# Side-chain changes in a nanobody designed against an ABM domain

Target, an ABM domain-containing protein from Alphaproteobacteria: MYVRVTTFEVEPASLDKLSEKIVKMAPIAKALPGVLDIYVAWRSDGHGVVVAAYASEGAAMKAVARLQAVWGELAGLLKSAPRTNSYESVEHIFG

Starting nanobody: QVQLQESGGGLVQAGGSLRLSCAASGRTDILKLMGWFRQAPGKEREFVTAINLELGLTNYADSVKGRFTISRDNAKNTAYLQMNSLKPEDTAVYYCAGTKLLFEIEEKFYAYWGQGTQVTVSS

Computed backbone of the complex, before any changes:
Amino acid sequence: MYVRVTTFEVEPASLDKLSEKIVKMAPIAKALPGVLDIYVAWRSDGHGVVVAAYASEGAAMKAVARLQAVWGELAGLLKSAPRTNSYESVEHIFG
Amino acid sequence: QVQLQESGGGLVQAGGSLRLSCAASGRTDILKLMGWFRQAPGKEREFVTAINLELGLTNYADSVKGRFTISRDNAKNTAYLQMNSLKPEDTAVYYCAGTKLLFEIEEKFYAYWGQGTQVTVSS
């Protein structure tokens, strides 16, 4: 199991559009092999996080290339560059 | 497919400045993100900074924020690193790196690498 955590920022006025694009792009992420779960959360001040869980590091590296299209669709809303950290040691508490 | 060449390294006293350049050639149309990593003797290579070439959005390592500035000139396929207020701990080989991914800070996602340029900061 391999986890990637991305922080991002959008203008607060763009949060409704952010939500709309996430819903529209969700099928792309659902179609990717080895993606176990993705959570996107944000605050009213425009700070947000994506937590993505993958079956393996290999699955994550393949999915990252395909998920660039999703980031491309979100790019116009971004206030700053997203920052992603990878985690190779994972405990799934409820699984 | 993409070649990267750094320039501008050298010896400088603490508190001084240097400007690094990284010229890209070959299939530059596939590059989306350019940046720098550095490696001090006996240490692992670490992320310094990156810029998204289309959007101009940047990431910086905490250790260089406020002192280093990345920029690009898309007409010249070149990224620049302005390094101010240099410290002895900034001494390293600086590698230009590039990728077709939009935003990354981990070196394993960078496919294209320069040969490196030495930066030495003396007390």

The target site comprised a helical face from E57 to A75, a loop from L78 to P82, and strand residues Y2, R4 and R83 to S86. The nanobody approached it mainly through CDR2 and CDR3. Numbering ran sequentially along each chain, without an antibody scheme.

All structures, and all verdicts on whether a change helped or harmed binding, were computed rather than measured. Each mutant was built from and compared with the reference, the best design up to that point, initially the starting nanobody.

## The middle of CDR3

F103→L + F109→E greatly reduced predicted binding. In the reference, these CDR3 rings lay against target L78, A81 and P82, and target R4, M61 and V64, respectively. Leucine shifted to target W71 and Q68, while glutamate only grazed M61. Either loss of aromatic packing could have been responsible.

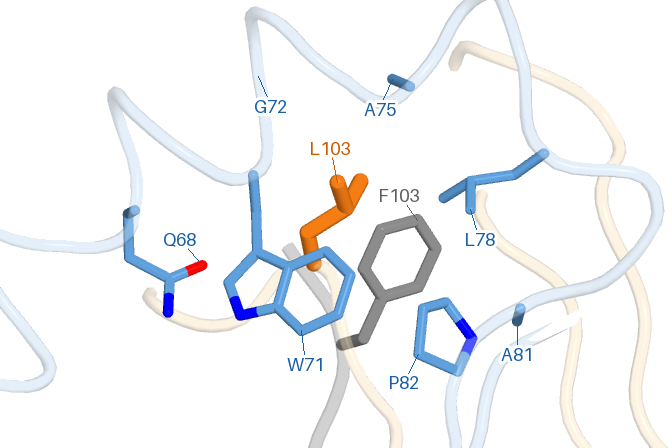
F103→L near target W71, L78, A81 and P82, with the old side chain gray, the new one orange and target residues blue. Only one of the repeated predictions is pictured each time, with dashes for its possible hydrogen bonds; the text follows the consensus of the predictions, so the two can differ.

L55→M + F103→W + I105→G made the nanobody far less likely to bind, by the model. The original residues had touched target A75, the L78–P82 loop and R83, respectively. The mutant could not be placed reliably, so its contacts offered no explanation.

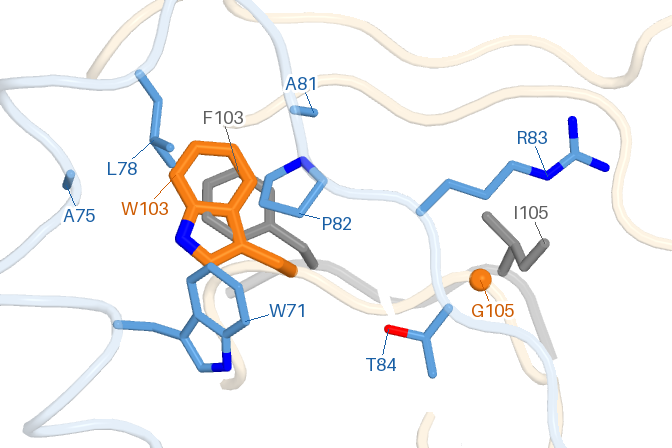
F103→W and I105→G near target L78, A81, P82 and R83.

N59→W + F103→I + E106→S underperformed badly in silico. In CDR2, W59 kept a hydrogen bond to the target P82 backbone and added packing there. However, I103 no longer reached target L78 or A81, and S106 lost glutamate's salt bridge to target R4 and hydrogen bonds to S86. These losses plausibly outweighed the gain.

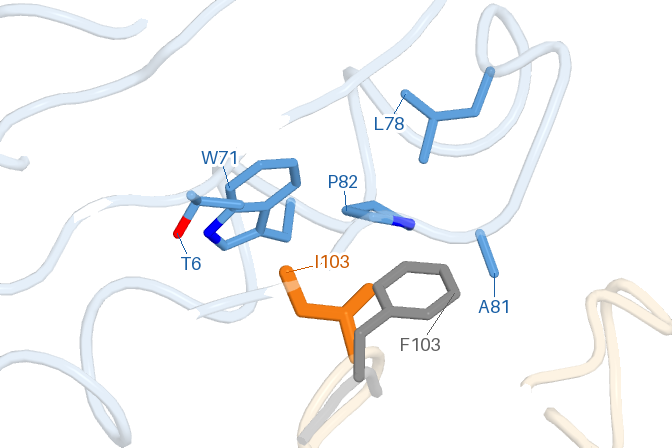
F103→I near target W71, L78, A81 and P82.

## CDR3 along the target strands and helix

K108→N + F109→W improved predicted binding, and this mutant became the reference. Asparagine gave up lysine's salt bridge to target E57 and hydrogen bond to Y2, and binder E106 lost its salt bridge to target R4. Tryptophan retained the packing on target R4, M61 and V64 and extended it to Y2 and A60. The broader ring may have compensated, although the changes were not separated.

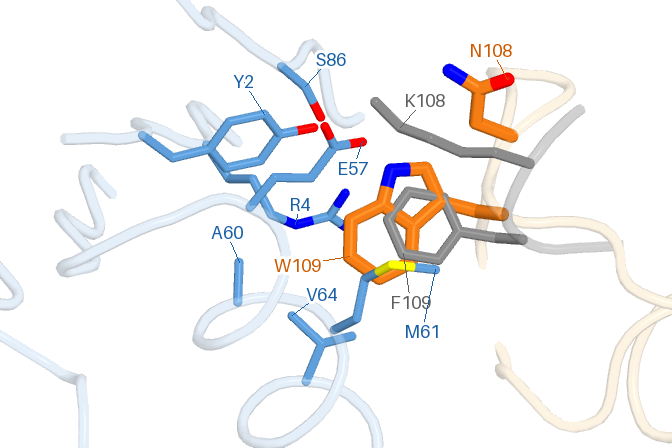
F109→W and K108→N near target Y2, R4, E57, A60, M61 and V64.

With I105→T, predicted binding fell sharply. Isoleucine had rested against target R83, whereas threonine hydrogen-bonded to the T84 backbone. Arginine has a largely nonpolar stem, and covering it was apparently worth more than the new polar contact.

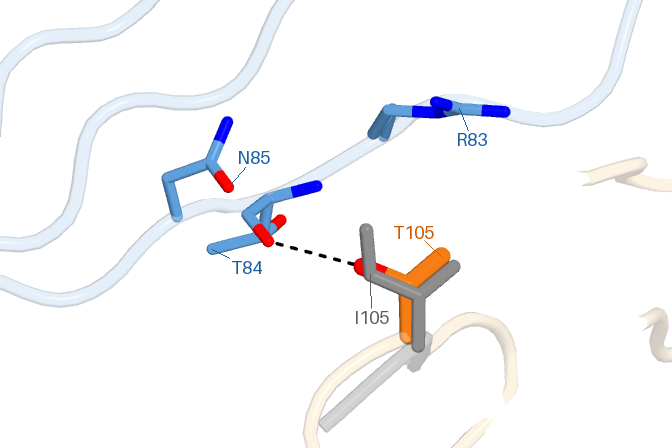
I105→T beside target R83, T84 and N85.

T58→I + L101→K left the nanobody much less likely to bind, by the model. Binder position 58 still only brushed target A81, and lysine lay on target V64 and Q68 as leucine had. The contacts did not explain the result, though an unpaired charge at 101 may have been costly.

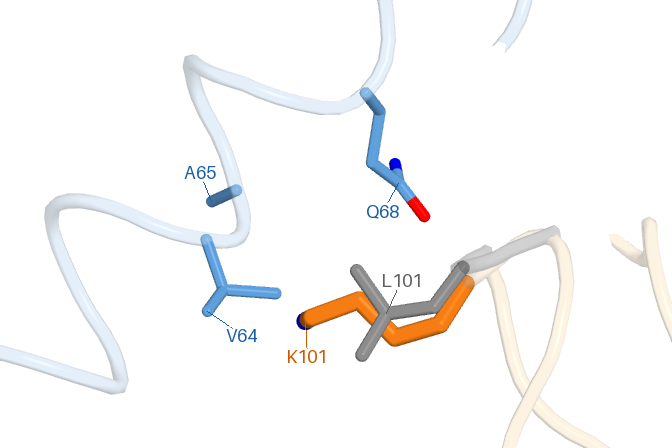
L101→K beside target V64, A65 and Q68.

W109→L caused a large reduction in predicted binding. Of the target patch that tryptophan had covered, leucine reached only M61. The salt bridge from binder E106 to target R4 returned without rescuing the design, suggesting that broad coverage at 109 mattered more.

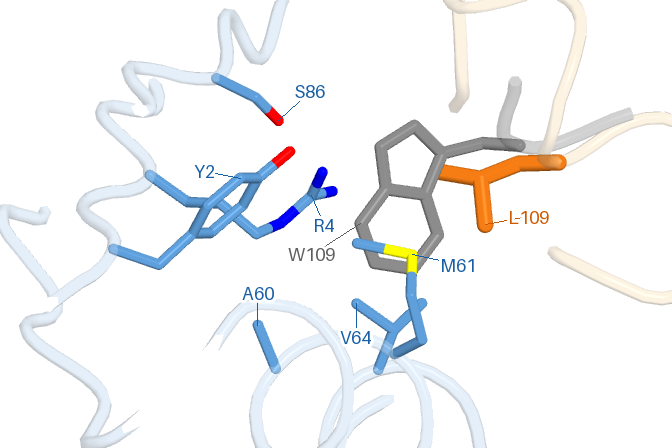
W109→L near target Y2, R4, A60, M61 and V64.

E106→S also fell far behind the reference in silico. Glutamate had packed on target N85 and S86 and hydrogen-bonded to S86, including its backbone. Serine made no lasting contact and was probably too short to reach this strand.

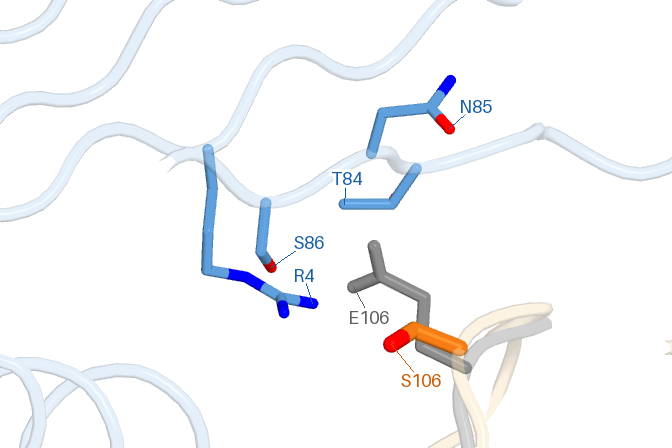
E106→S near target R4, N85 and S86.

## Binder position 101 and the target helix

L101→P made binding far less likely, by the model. Leucine had packed on target V64 and Q68, but the proline mutant yielded no dependable binding arrangement. Proline restricts the backbone and lacks an amide hydrogen, so it may have distorted CDR3.

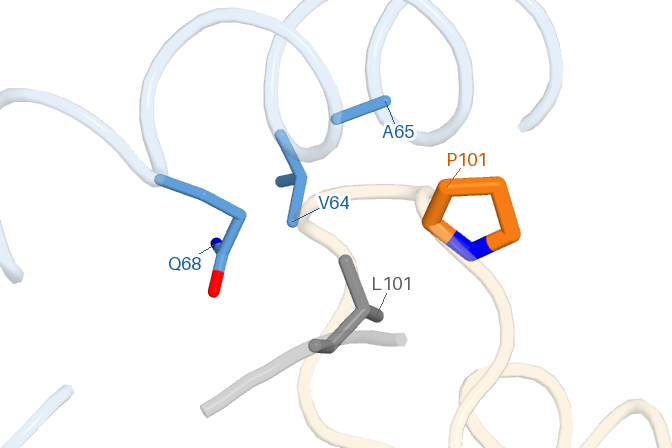
L101→P overlaid on the reference pose, beside target V64, A65 and Q68.

L101→N outperformed the reference in silico and replaced it. Asparagine stayed against target Q68 but left V64, while binder W109 gained a hydrogen bond to target Y2. Because W109 also packed on V64, a compact polar neighbor may have let its ring settle more favorably.

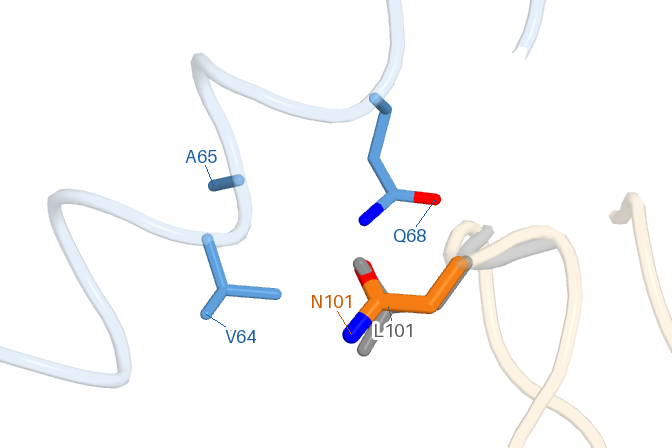
L101→N beside target V64, A65 and Q68.

N101→K strongly reduced predicted binding. Lysine reached target V64 as well as Q68, but binder W109 lost its hydrogen bond to target Y2, and binder I105 came away from target T84. Extra contact at 101 thus seemed to disturb other parts of CDR3.

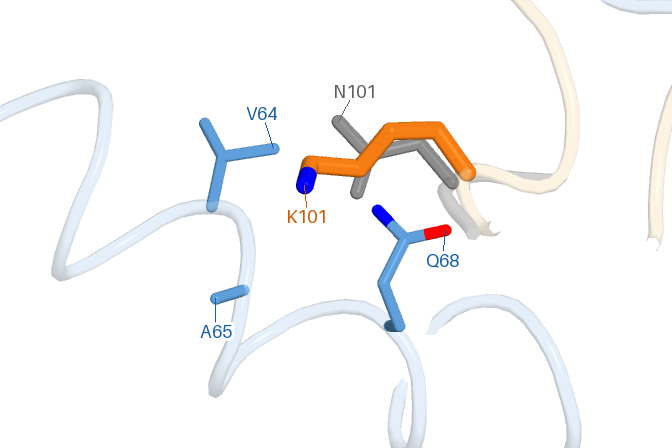
N101→K beside target V64, A65 and Q68.

N101→L + I105→L + W109→F underperformed by a wide margin in silico. L101 regained target V64, L105 kept target R83 but not T84, and F109 touched neither Y2 nor A60. Phenylalanine also lacks the ring NH with which tryptophan can donate a hydrogen bond. The loss could not be assigned to one change.

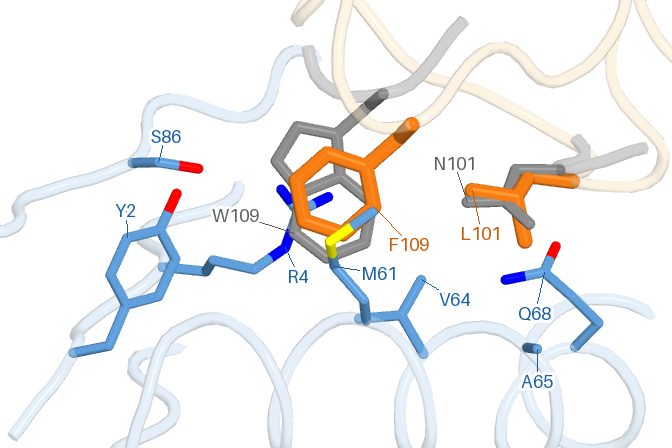
W109→F and N101→L near target Y2, R4, M61, V64 and Q68.

After N101→I, the nanobody was much less likely to bind, by the model. Like lysine, isoleucine added contact with target V64 while the bond from binder W109 to target Y2 and the packing of binder I105 on target T84 disappeared. Binder N59 also lost a hydrogen bond to target R83. Since isoleucine is uncharged, bulk near V64 better explained the shared pattern than charge did.

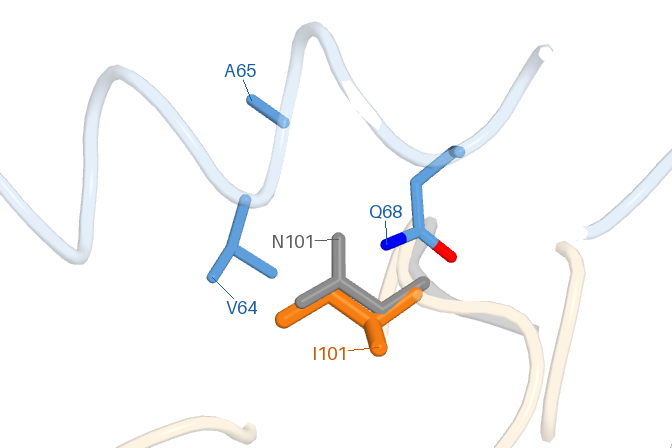
N101→I beside target V64, A65 and Q68.

## The strand-facing side of CDR3

L55→I + I105→Q + W109→L lowered predicted binding steeply. I55 largely withdrew from target A75, and L109 retained only target M61. Q105 stayed on target R83 and hydrogen-bonded to the P82 and T84 backbone. W109→L had already been damaging alone, so the effect of glutamine remained uncertain.

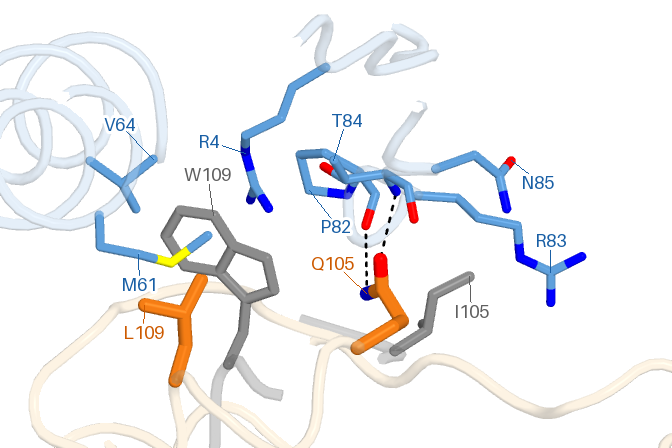
W109→L and I105→Q near target R4, M61, V64, P82, R83 and T84.

L57→F + I105→T + W109→L performed far below the reference in silico. In CDR2, F57 extended leucine's packing on target S80 and A81 to L78 and K79. Meanwhile, T105 traded packing for a hydrogen bond to the target T84 backbone, and L109 again touched only M61. Both CDR3 changes had been costly singly and could have masked any benefit from F57.

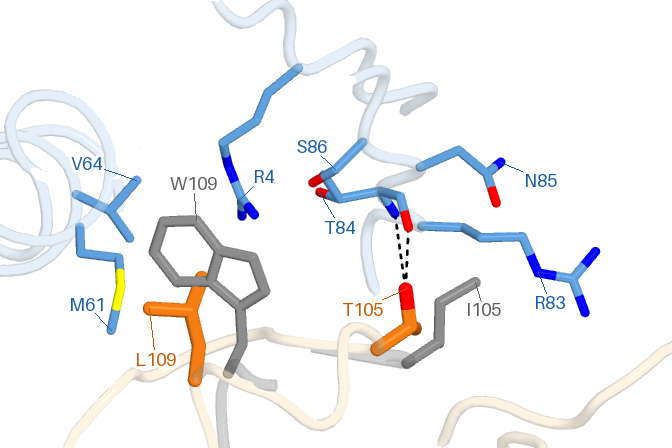
W109→L and I105→T near target R4, M61, V64, R83 and T84.

For N108→K + W109→L, predicted binding was greatly reduced. Where asparagine had made only glancing contact, lysine restored the salt bridge to target E57 and the hydrogen bond to Y2. Binder E106 also paired with target R4 again. These polar gains apparently could not replace the tryptophan, whose footprint shrank to M61 with leucine.

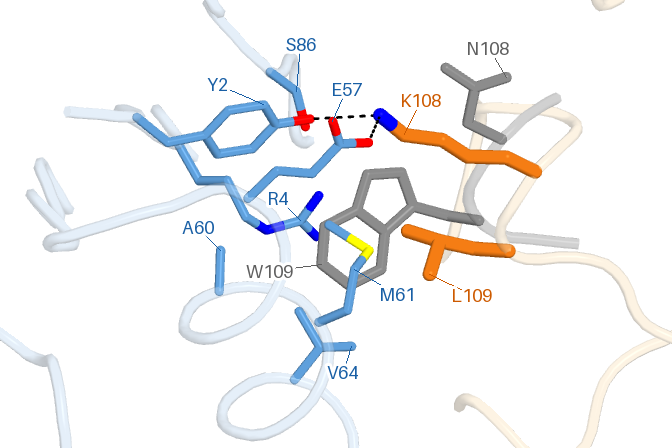
W109→L and N108→K near target Y2, R4, E57, M61 and V64.

## The target loop and adjoining helix

L57→F + N59→T + K100→T made the nanobody more likely to bind, by the model, and all three changes were carried forward. F57 spread along target L78 to A81. T59 packed on target R83 in place of asparagine's hydrogen bonds to P82 and R83, while binder I105 left R83 but kept T84. Binder position 100 scarcely met target Q68 before or after. Wider loop coverage was a plausible cause, but no change was tested alone.

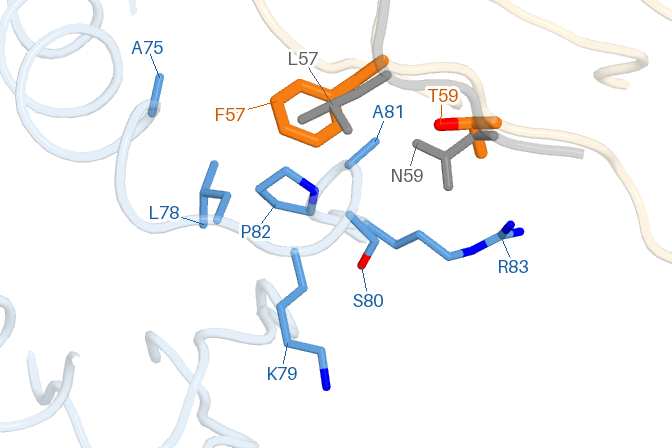
L57→F and N59→T near target L78, K79, S80, A81, P82 and R83.

L55→M + L102→T underperformed heavily in silico. Methionine preserved the contact with target A75. T102 kept its backbone hydrogen bond to target Q68 and added another bond to that residue, but lost leucine's packing on W71. Binder T59 and Y60 also disengaged from target R83. Uncovering the nonpolar W71 ring may have contributed.

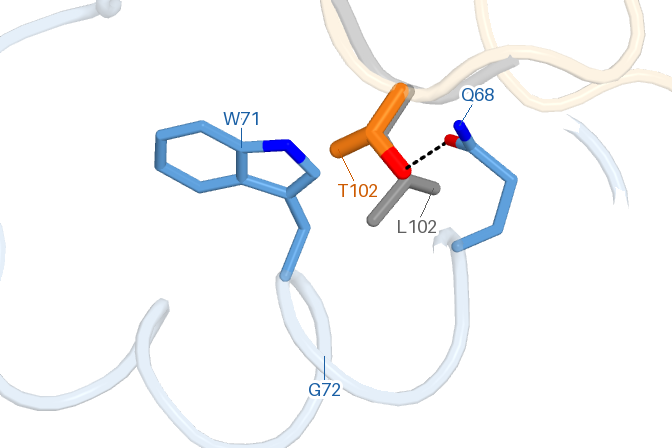
L102→T near target Q68, W71 and G72.

F103→L on its own sharply reduced predicted binding. Phenylalanine had packed against target L78, A81 and P82, and with leucine no reliable pose emerged. This suggested that the ring helped anchor CDR3, consistent with the poor results of the combinations that had replaced it.

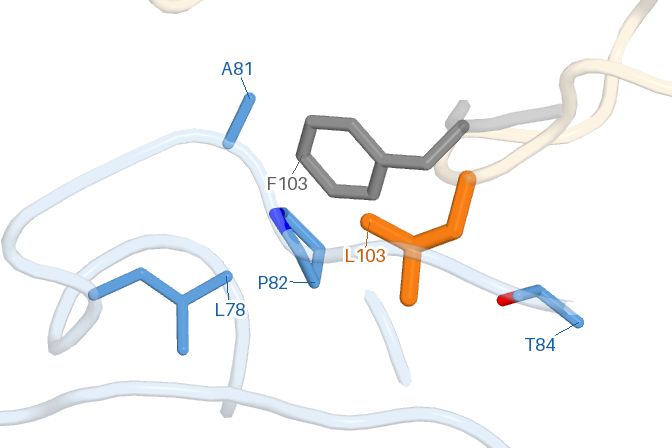
F103→L near target L78, A81, P82 and T84.

## The resulting interface

The best design carried L57→F + N59→T + K100→T + L101→N + K108→N + F109→W. Its interface was modelled with confidence, and it far outperformed the starting nanobody in silico.

Final nanobody: QVQLQESGGGLVQAGGSLRLSCAASGRTDILKLMGWFRQAPGKEREFVTAINLELGFTTYADSVKGRFTISRDNAKNTAYLQMNSLKPEDTAVYYCAGTTNLFEIEENWYAYWGQGTQVTVSS

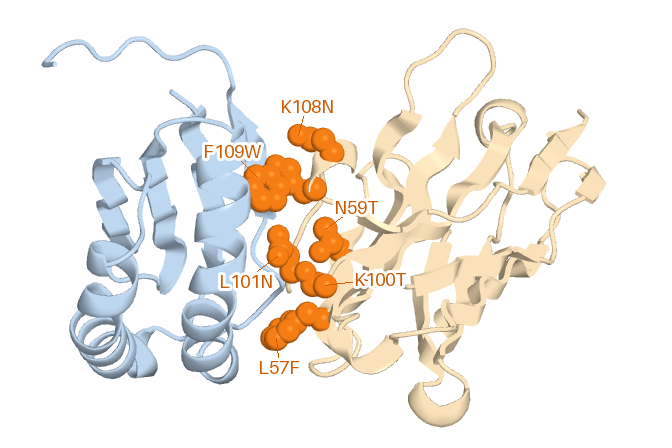
The final complex, with the target pale blue, the nanobody pale orange and side chains that differ from the start as orange spheres.

## What the predictions favored

The predictions favored two aromatic anchors in CDR3: phenylalanine at 103 against target L78, A81 and P82, and tryptophan at 109 across target Y2, R4, A60, M61 and V64. In the final model, W109 also hydrogen-bonded to target Y2 and S86. Binder position 101 was best served by a compact, polar asparagine that met target Q68 and stayed clear of V64. Along the target strand, the model preferred nonpolar isoleucine at 105 and a glutamate at 106 long enough to hydrogen-bond to S86.

Other features had less direct support. Binder F57 covered the target loop, T59 and the Y60 backbone engaged target R83, and L55 and L102 packed on target A75 and W71, respectively. Binder E104 formed a salt bridge with target R4, and N108 a hydrogen bond with target E57.

The predictions argued against shrinking either aromatic anchor, shortening E106 to serine, or placing lysine, isoleucine or proline at 101. They also disfavored giving up nonpolar packing for an added hydrogen bond or salt bridge, as seen with threonine at 105 and leucine at 109.